# Shaping a minibinder against a cyclophilin-like domain

The target was a cyclophilin TM1367-like domain-containing protein from Candidatus Nitrosocosmicus sp. SS: MLLSGSNSSVSRISIELVINGVDILPAQLVRHLSPLTIRKIINSMPISGILHKFGDSFIYFQTDIKMGSEKSIGQFKKGDIAFSPQSSIFCIFLRDSITAQKFNLVGHMISSNLDILSSIKMGDQMTLRKSEIF

The starting design was an 88-residue minibinder: GLSKKEIKELEKDLSEVLKQYEKFEENQEEKLDIKIDKKFSEEEFNAFKEIFKEVFEDAPYTALIYKDGYAYIKAFSNKEEYEKFLSQ

This is the structural model for those sequences.
Amino acid sequence: MLLSGSNSSVSRISIELVINGVDILPAQLVRHLSPLTIRKIINSMPISGILHKFGDSFIYFQTDIKMGSEKSIGQFKKGDIAFSPQSSIFCIFLRDSITAQKFNLVGHMISSNLDILSSIKMGDQMTLRKSEIF
Amino acid sequence: GLSKKEIKELEKDLSEVLKQYEKFEENQEEKLDIKIDKKFSEEEFNAFKEIFKEVFEDAPYTALIYKDGYAYIKAFSNKEEYEKFLSQ
Repeated sequence: MLLSGSNSSVSRISIELVINGVDILPAQLVRHLSPLTIRKIINSMPISGILHKFGDSFIYFQTDIKMGSEKSIGQFKKGDIAFSPQSSIFCIFLRDSITAQKFNLVGHMISSNLDILSSIKMGDQMTLRKSEIF
Repeated sequence: GLSKKEIKELEKDLSEVLKQYEKFEENQEEKLDIKIDKKFSEEEFNAFKEIFKEVFEDAPYTALIYKDGYAYIKAFSNKEEYEKFLSQ
């Protein structure tokens, strides 16, 4: 039997990052990285927030998700997606980075071109949602 | 109940199971058979079972087994093999 839906893999969940309701960027959550954090993210979707920049390292938005440290790390690559247990922010890394606090790694952007994320403006909004079935 | 340290160890066990499950899916394997290499108390197993169920709720044809203090995870690519396993 095939798994149901466009996210037929238990291990890798396809999601979309939607900027201002217009630009849609594909990404993937990878359960083994932070399974309980990912469960809370999936159960909270769709999630929306106002985008902010942290220097040139990552963009982020605030969530209401409460989750503690889960295999947290302090070193990330461009395109990594992480959750901060300290701040409850959802982060997308724009370049290879070392962070002062450790975050729970949850997935990766699928696209290698992150220019739209680097060019966000004050007030831009992101929505995380599950990808639709084929 | 379980200490914070014990819960963190169960979370690591689950992550290791999921890494193996990922390879099972990616390689389109017919069967997955995992033994977690440590003994579980009944309390530890019941706690592990709860987090396993939450993560694997969308995974058909999986089983979590407790035998002789060990936890086993079995998964199958199709219903026939899963039902054959259950009938044993």

The site combined the target's Ser9, Val10, Ser11 and Arg12, a helical stretch carrying Arg31, His32, Pro35, Leu36 and Arg39, and a loop with Ser69, Glu70 and Lys71. The binder laid helix 1 across this surface, with helix 2 alongside. Every structure here, and every gain, loss or tie, was a computational estimate rather than a measurement. Each variant was built on the working design, the best one up to that point, and compared with it.

## Contacts with Val10, Lys71 and Arg12

In simulations of the complex, the A59S variant was predicted to bind about as favorably as the working design, which was still the starting sequence. The binder's Ala59 sat in a loop and only grazed the target's Val10, as did serine. The added hydroxyl found no hydrogen-bond partner on the target, and alanine stayed.

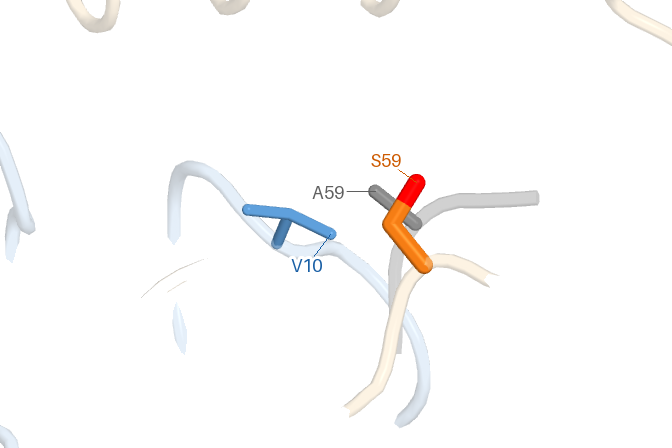
A59S beside the target's Val10, with the old side chain in gray, the new one in orange and target residues in blue. Each close-up shows one of several predicted models, with close polar atoms joined by dashes; the description keeps to bonds found in a majority of the models.

The binder with S15D was predicted to underperform the working design. Ser15, on helix 1, had packed against the target's Lys71 and hydrogen-bonded to it. Aspartate might seem a natural partner for lysine, but the variant could not be placed reliably on the target. Perhaps the larger, charged group fitted poorly where a small hydroxyl had sat. Serine was retained.

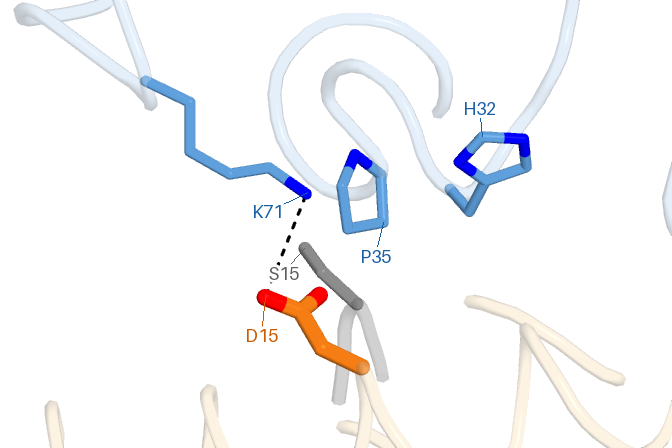
S15D with the target's His32, Pro35 and Lys71.

E22Q made the binder superior to the working design in predicted binding. Glu22, on helix 1, had packed on the target's Ser11, formed a salt bridge with Arg12 and hydrogen-bonded to His32. Glutamine kept only the Ser11 contact, while the binder's Glu26 gained packing on Arg12 and its Val55 on Pro35. Since Glu26 already paired with Arg12, a second acid may have been dispensable, and a neutral amide is cheaper to withdraw from water. The swap was carried forward.

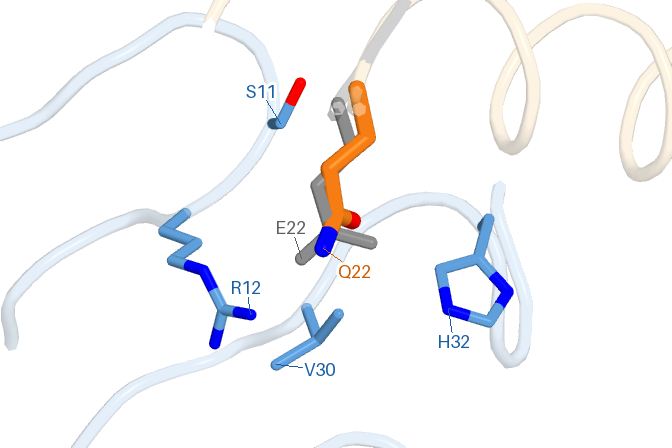
E22Q among the target's Ser11, Arg12, Val30 and His32.

## Helix 1 beside Leu36 and the Glu70 loop

In simulations, the E11A variant was predicted to bind more favorably than the working design. Glu11, on helix 1, had packed on the target's Leu36 but held its negative charge close to Glu70. Alanine, which suits helices well, packed on both. Relief of the repulsion probably outweighed the loss of packing between the binder's Val55 and the target's Pro35, and between Ala59 and Val10. E11A joined E22Q in the working design.

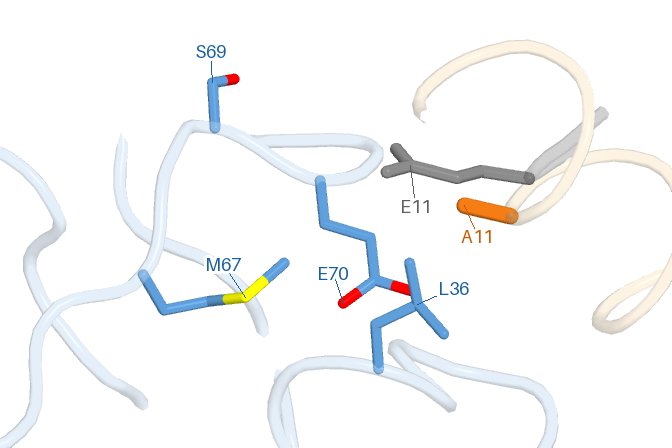
E11A near the target's Leu36, Met67, Ser69 and Glu70.

The binder with S15Y was predicted to fall far short of the working design. By now Ser15 packed on the target's Pro35 and hydrogen-bonded to both Lys71 and the backbone of His32. Tyrosine merely brushed His32 and Lys71. The binder's Ala11 also lost its packing, and Glu54 its salt bridge with the target's Arg39. The ring probably lacked room and disturbed the seating of both helices, so it was discarded.

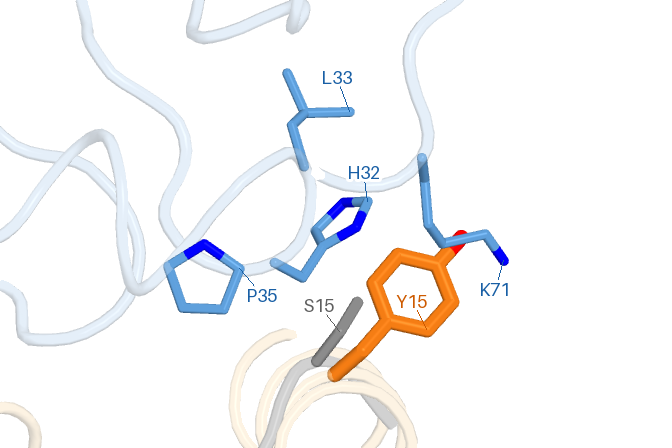
S15Y with the target's His32, Leu33, Pro35 and Lys71.

S15N left the binder inferior to the working design in modelled binding. Asparagine preserved serine's hydrogen bonds and Pro35 contact, and also packed on Lys71. Elsewhere, the binder's Leu14 gained contact with the target's Leu36 while Ile51 lost it, and the binder's Lys19 came near the like charge of Lys71. Even modest extra bulk seemed to shift the fit, and Ser15 remained.

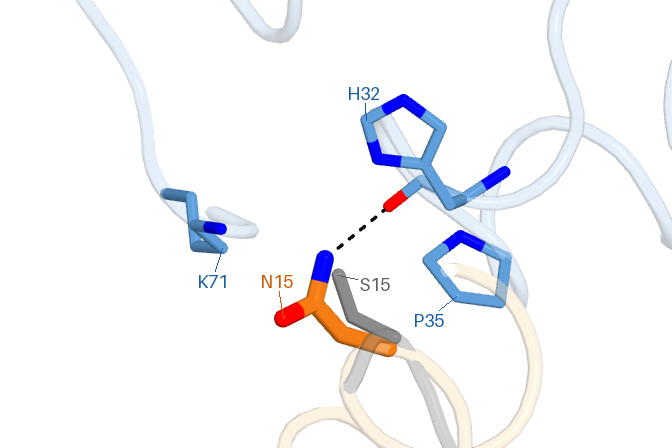
S15N beside the target's His32, Pro35 and Lys71.

## Around the Ser9 loop and His32

In simulations, the E25H variant was computed to bind far less favorably than the working design. Glu25, on helix 1, had hydrogen-bonded to the target's Ser9 and Ser11 and to the backbone of Val10 and Ser11. With histidine, no dependable binding pose emerged. A carboxylate can accept hydrogen bonds from several directions at once, an arrangement the imidazole ring probably could not copy. Glutamate was kept.

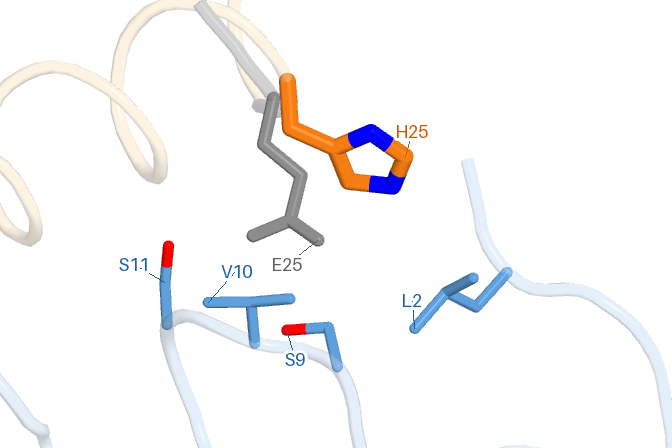
E25H laid onto the earlier design's pose, with the target's Leu2, Ser9, Val10 and Ser11.

The binder with L18P was expected to underperform the working design by a wide margin. Leu18, midway along helix 1, had packed against the target's Arg31, His32 and Pro35, whereas the variant's placement was uncertain. Proline offers less nonpolar reach and lacks the backbone NH that a helix needs. It likely spoiled both the packing and the helix supporting it, and was rejected.

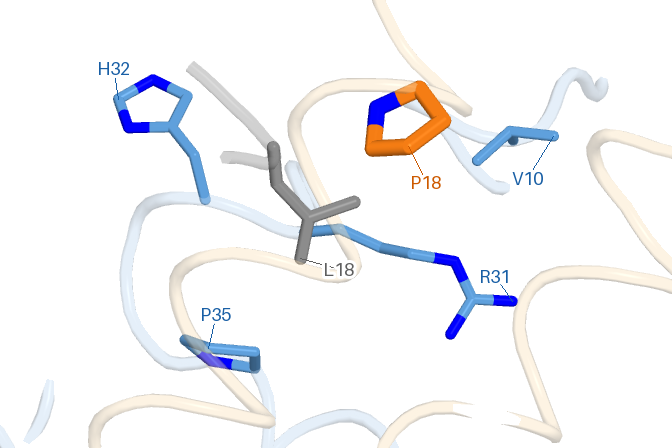
L18P placed on the earlier design's pose, near the target's Val10, Arg31, His32 and Pro35.

A59Y made the binder far inferior to the working design in predicted binding. Alanine had just touched the target's Val10, and tyrosine left the complex without a trustworthy pose. Because this binder loop had tolerated serine, bulk was a likelier problem than the hydroxyl. A light contact did not necessarily mean there was space to fill, and Ala59 stayed.

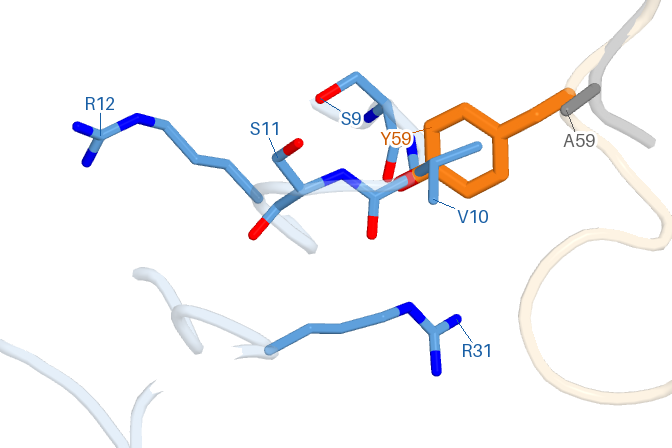
A59Y overlaid on the earlier design's pose, with the target's Ser9, Val10, Ser11, Arg12 and Arg31.

The K19N variant was predicted to bind about as favorably as the working design. Lys19, on helix 1, had packed on the target's His32, and asparagine did likewise, while the binder's Leu10 picked up a contact with Leu36. Neither lysine's charge nor its length appeared essential here. With no clear gain, the working design was unchanged.

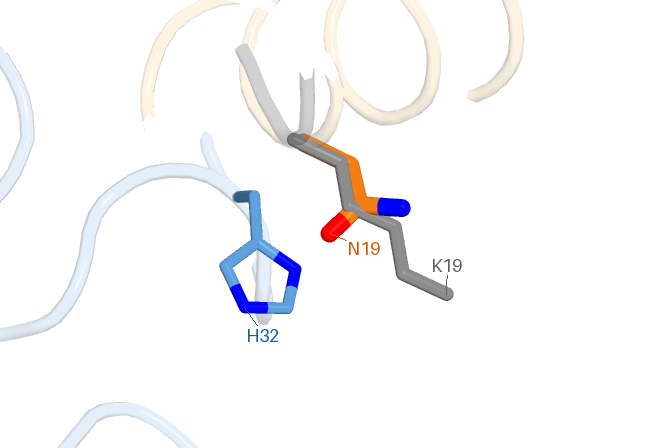
K19N against the target's His32.

The binder with E25K was predicted to trail the working design badly. In place of Glu25's hydrogen bonds to the target's Ser9, Val10 and Ser11, there was no reliable docking at all. Lysine donates hydrogen bonds and cannot accept them from backbone NH groups. Taken with the histidine result, this suggested that the loop favored a carboxylate, and the swap was dropped.

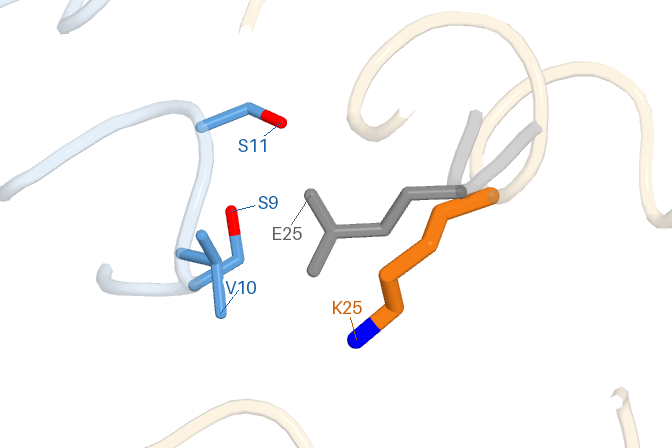
E25K set onto the earlier design's pose, beside the target's Ser9, Val10 and Ser11.

Y21H rendered the binder inferior to the working design in computed binding. Both rings packed on the target's Val10 from helix 1, and the binder's Ser15 and Gln22 gained packing on His32 and Arg12, respectively. However, Glu25 lost its hydrogen bonds to the target's Ser11, and Glu26 its packing on Arg12. Tyrosine's larger ring may have helped align the neighboring polar contacts, and it was retained.

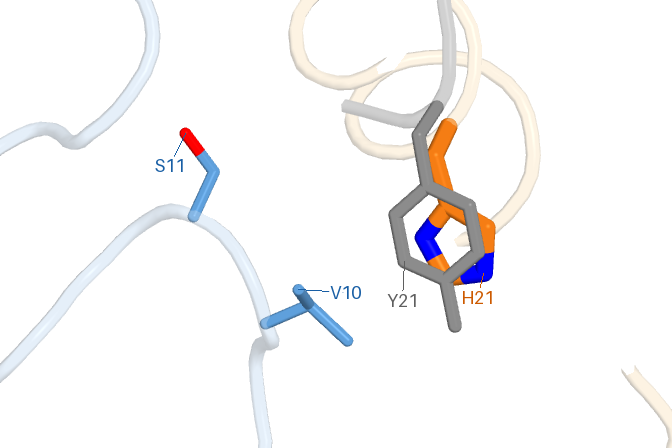
Y21H with the target's Val10 and Ser11.

## Helix 2 and the length of helix 1

In simulations, the variant combining Q28N and V55Q was predicted to bind much less favorably than the working design. The binder's Gln28, in a loop, had made no lasting target contact, while Val55, on helix 2, had packed on the target's Arg31. The variant's pose could not be resolved with confidence. Replacing nonpolar valine with a longer, polar residue was a plausible cause, but the swaps were not tested separately. Neither was kept.

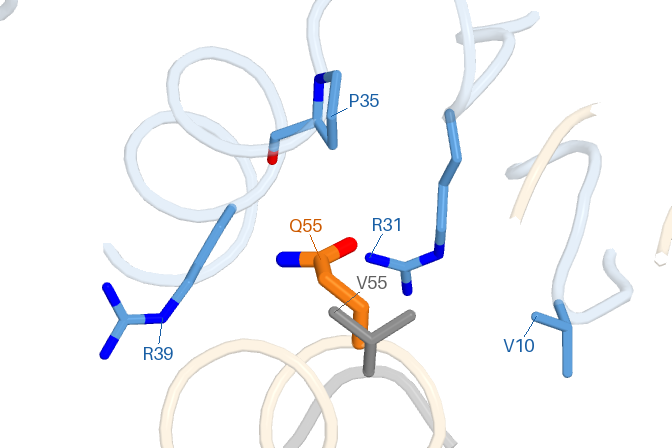
V55Q laid onto the earlier design's pose, near the target's Val10, Arg31, Pro35 and Arg39.

The binder with K4E and I7W was predicted to outbind the working design. Both positions lay early in helix 1. Neither lysine nor glutamate at position 4 held a steady target contact, and tryptophan, like isoleucine, only skimmed the target's Leu36. The contacts did not explain the gain, and neither swap could be credited alone. Both entered the working design.

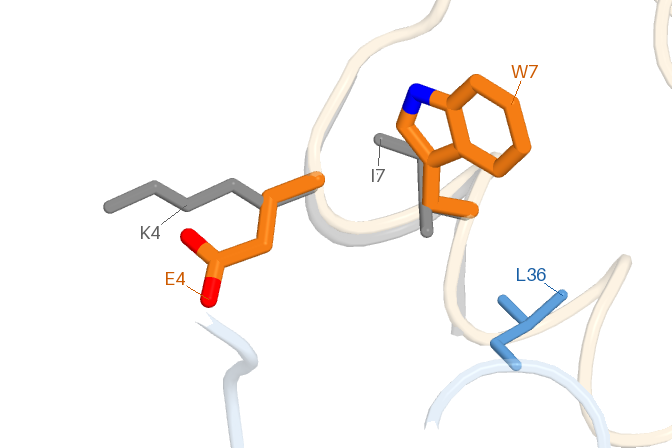
I7W and K4E, shown with the target's Leu36.

Q22Y made the binder greatly inferior to the working design in predicted binding. Gln22 had packed only on the target's Ser11, whereas tyrosine also reached Arg12, Val30 and His32. Yet the binder's Glu26 lost its packing on Arg12, and Ile51 its packing on Leu36. The ring may have crowded a polar spot better suited to a slim, neutral side chain. More local contact had not helped, and glutamine stayed.

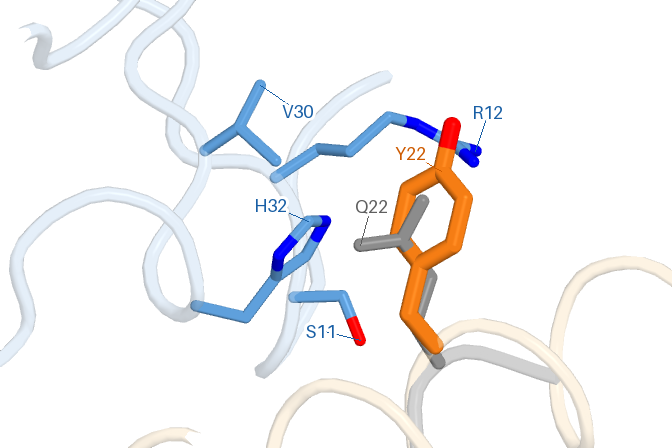
Q22Y among the target's Ser11, Arg12, Val30 and His32.

In simulations, the S15W variant was computed to bind far less favorably than the working design. Tryptophan kept the hydrogen bond to the target's His32 backbone and packed on His32, Pro35 and Lys71, but lost serine's hydrogen bond to Lys71. Every replacement tried here was larger than serine and fared worse, the aromatics most of all, which pointed to limited space. Serine was kept.

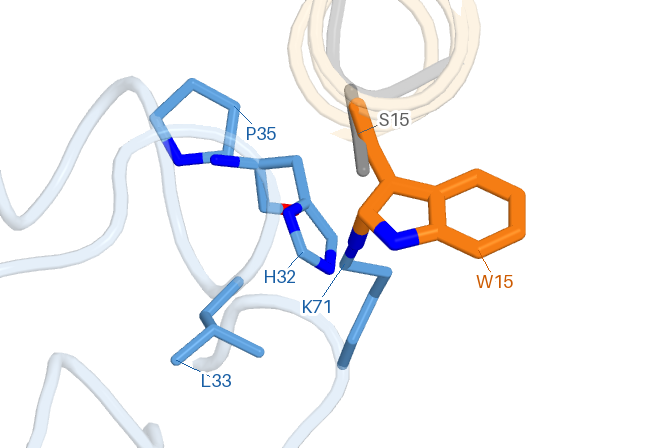
S15W with the target's His32, Leu33, Pro35 and Lys71.

## What this target wants

The best design carried K4E, I7W, E11A and E22Q. It had a confidently modelled interface and was predicted to bind far better than the starting design.

Its sequence was: GLSEKEWKELAKDLSEVLKQYQKFEENQEEKLDIKIDKKFSEEEFNAFKEIFKEVFEDAPYTALIYKDGYAYIKAFSNKEEYEKFLSQ

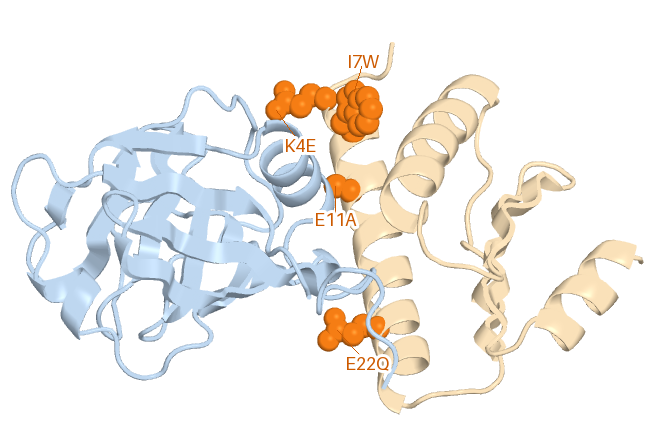
The whole final complex, with the target in pale blue, the binder in pale orange and side chains that differ from the start as orange spheres.

The predictions favored an intact helix 1 carrying most of the interface. It worked best with small, polar Ser15 between the target's His32 and Lys71, nonpolar Leu18 against Arg31, His32 and Pro35, aromatic Tyr21 on Val10, and the Glu25 carboxylate at the Ser9 loop. Small, uncharged Ala11 suited the neighborhood of Glu70, and neutral Gln22 sat beside Ser11 while Glu26 paired with Arg12. Position 19 accepted lysine or asparagine, and Glu4 and Trp7 were supported only as a pair.

Helix 2 added nonpolar packing, with Ile51 on the target's Leu36 and Arg39, Val55 on Arg31 and Phe56 on Val10, while Glu54 paired with Arg39 and hydrogen-bonded to Asn43. These roles rested mainly on the modelled structure, since none of these residues was swapped alone.

The predictions argued against an acid near the target's Glu70, proline in the middle of helix 1, giving up the carboxylate at binder position 25, anything larger than serine at 15, and bulky rings at 22 or 59.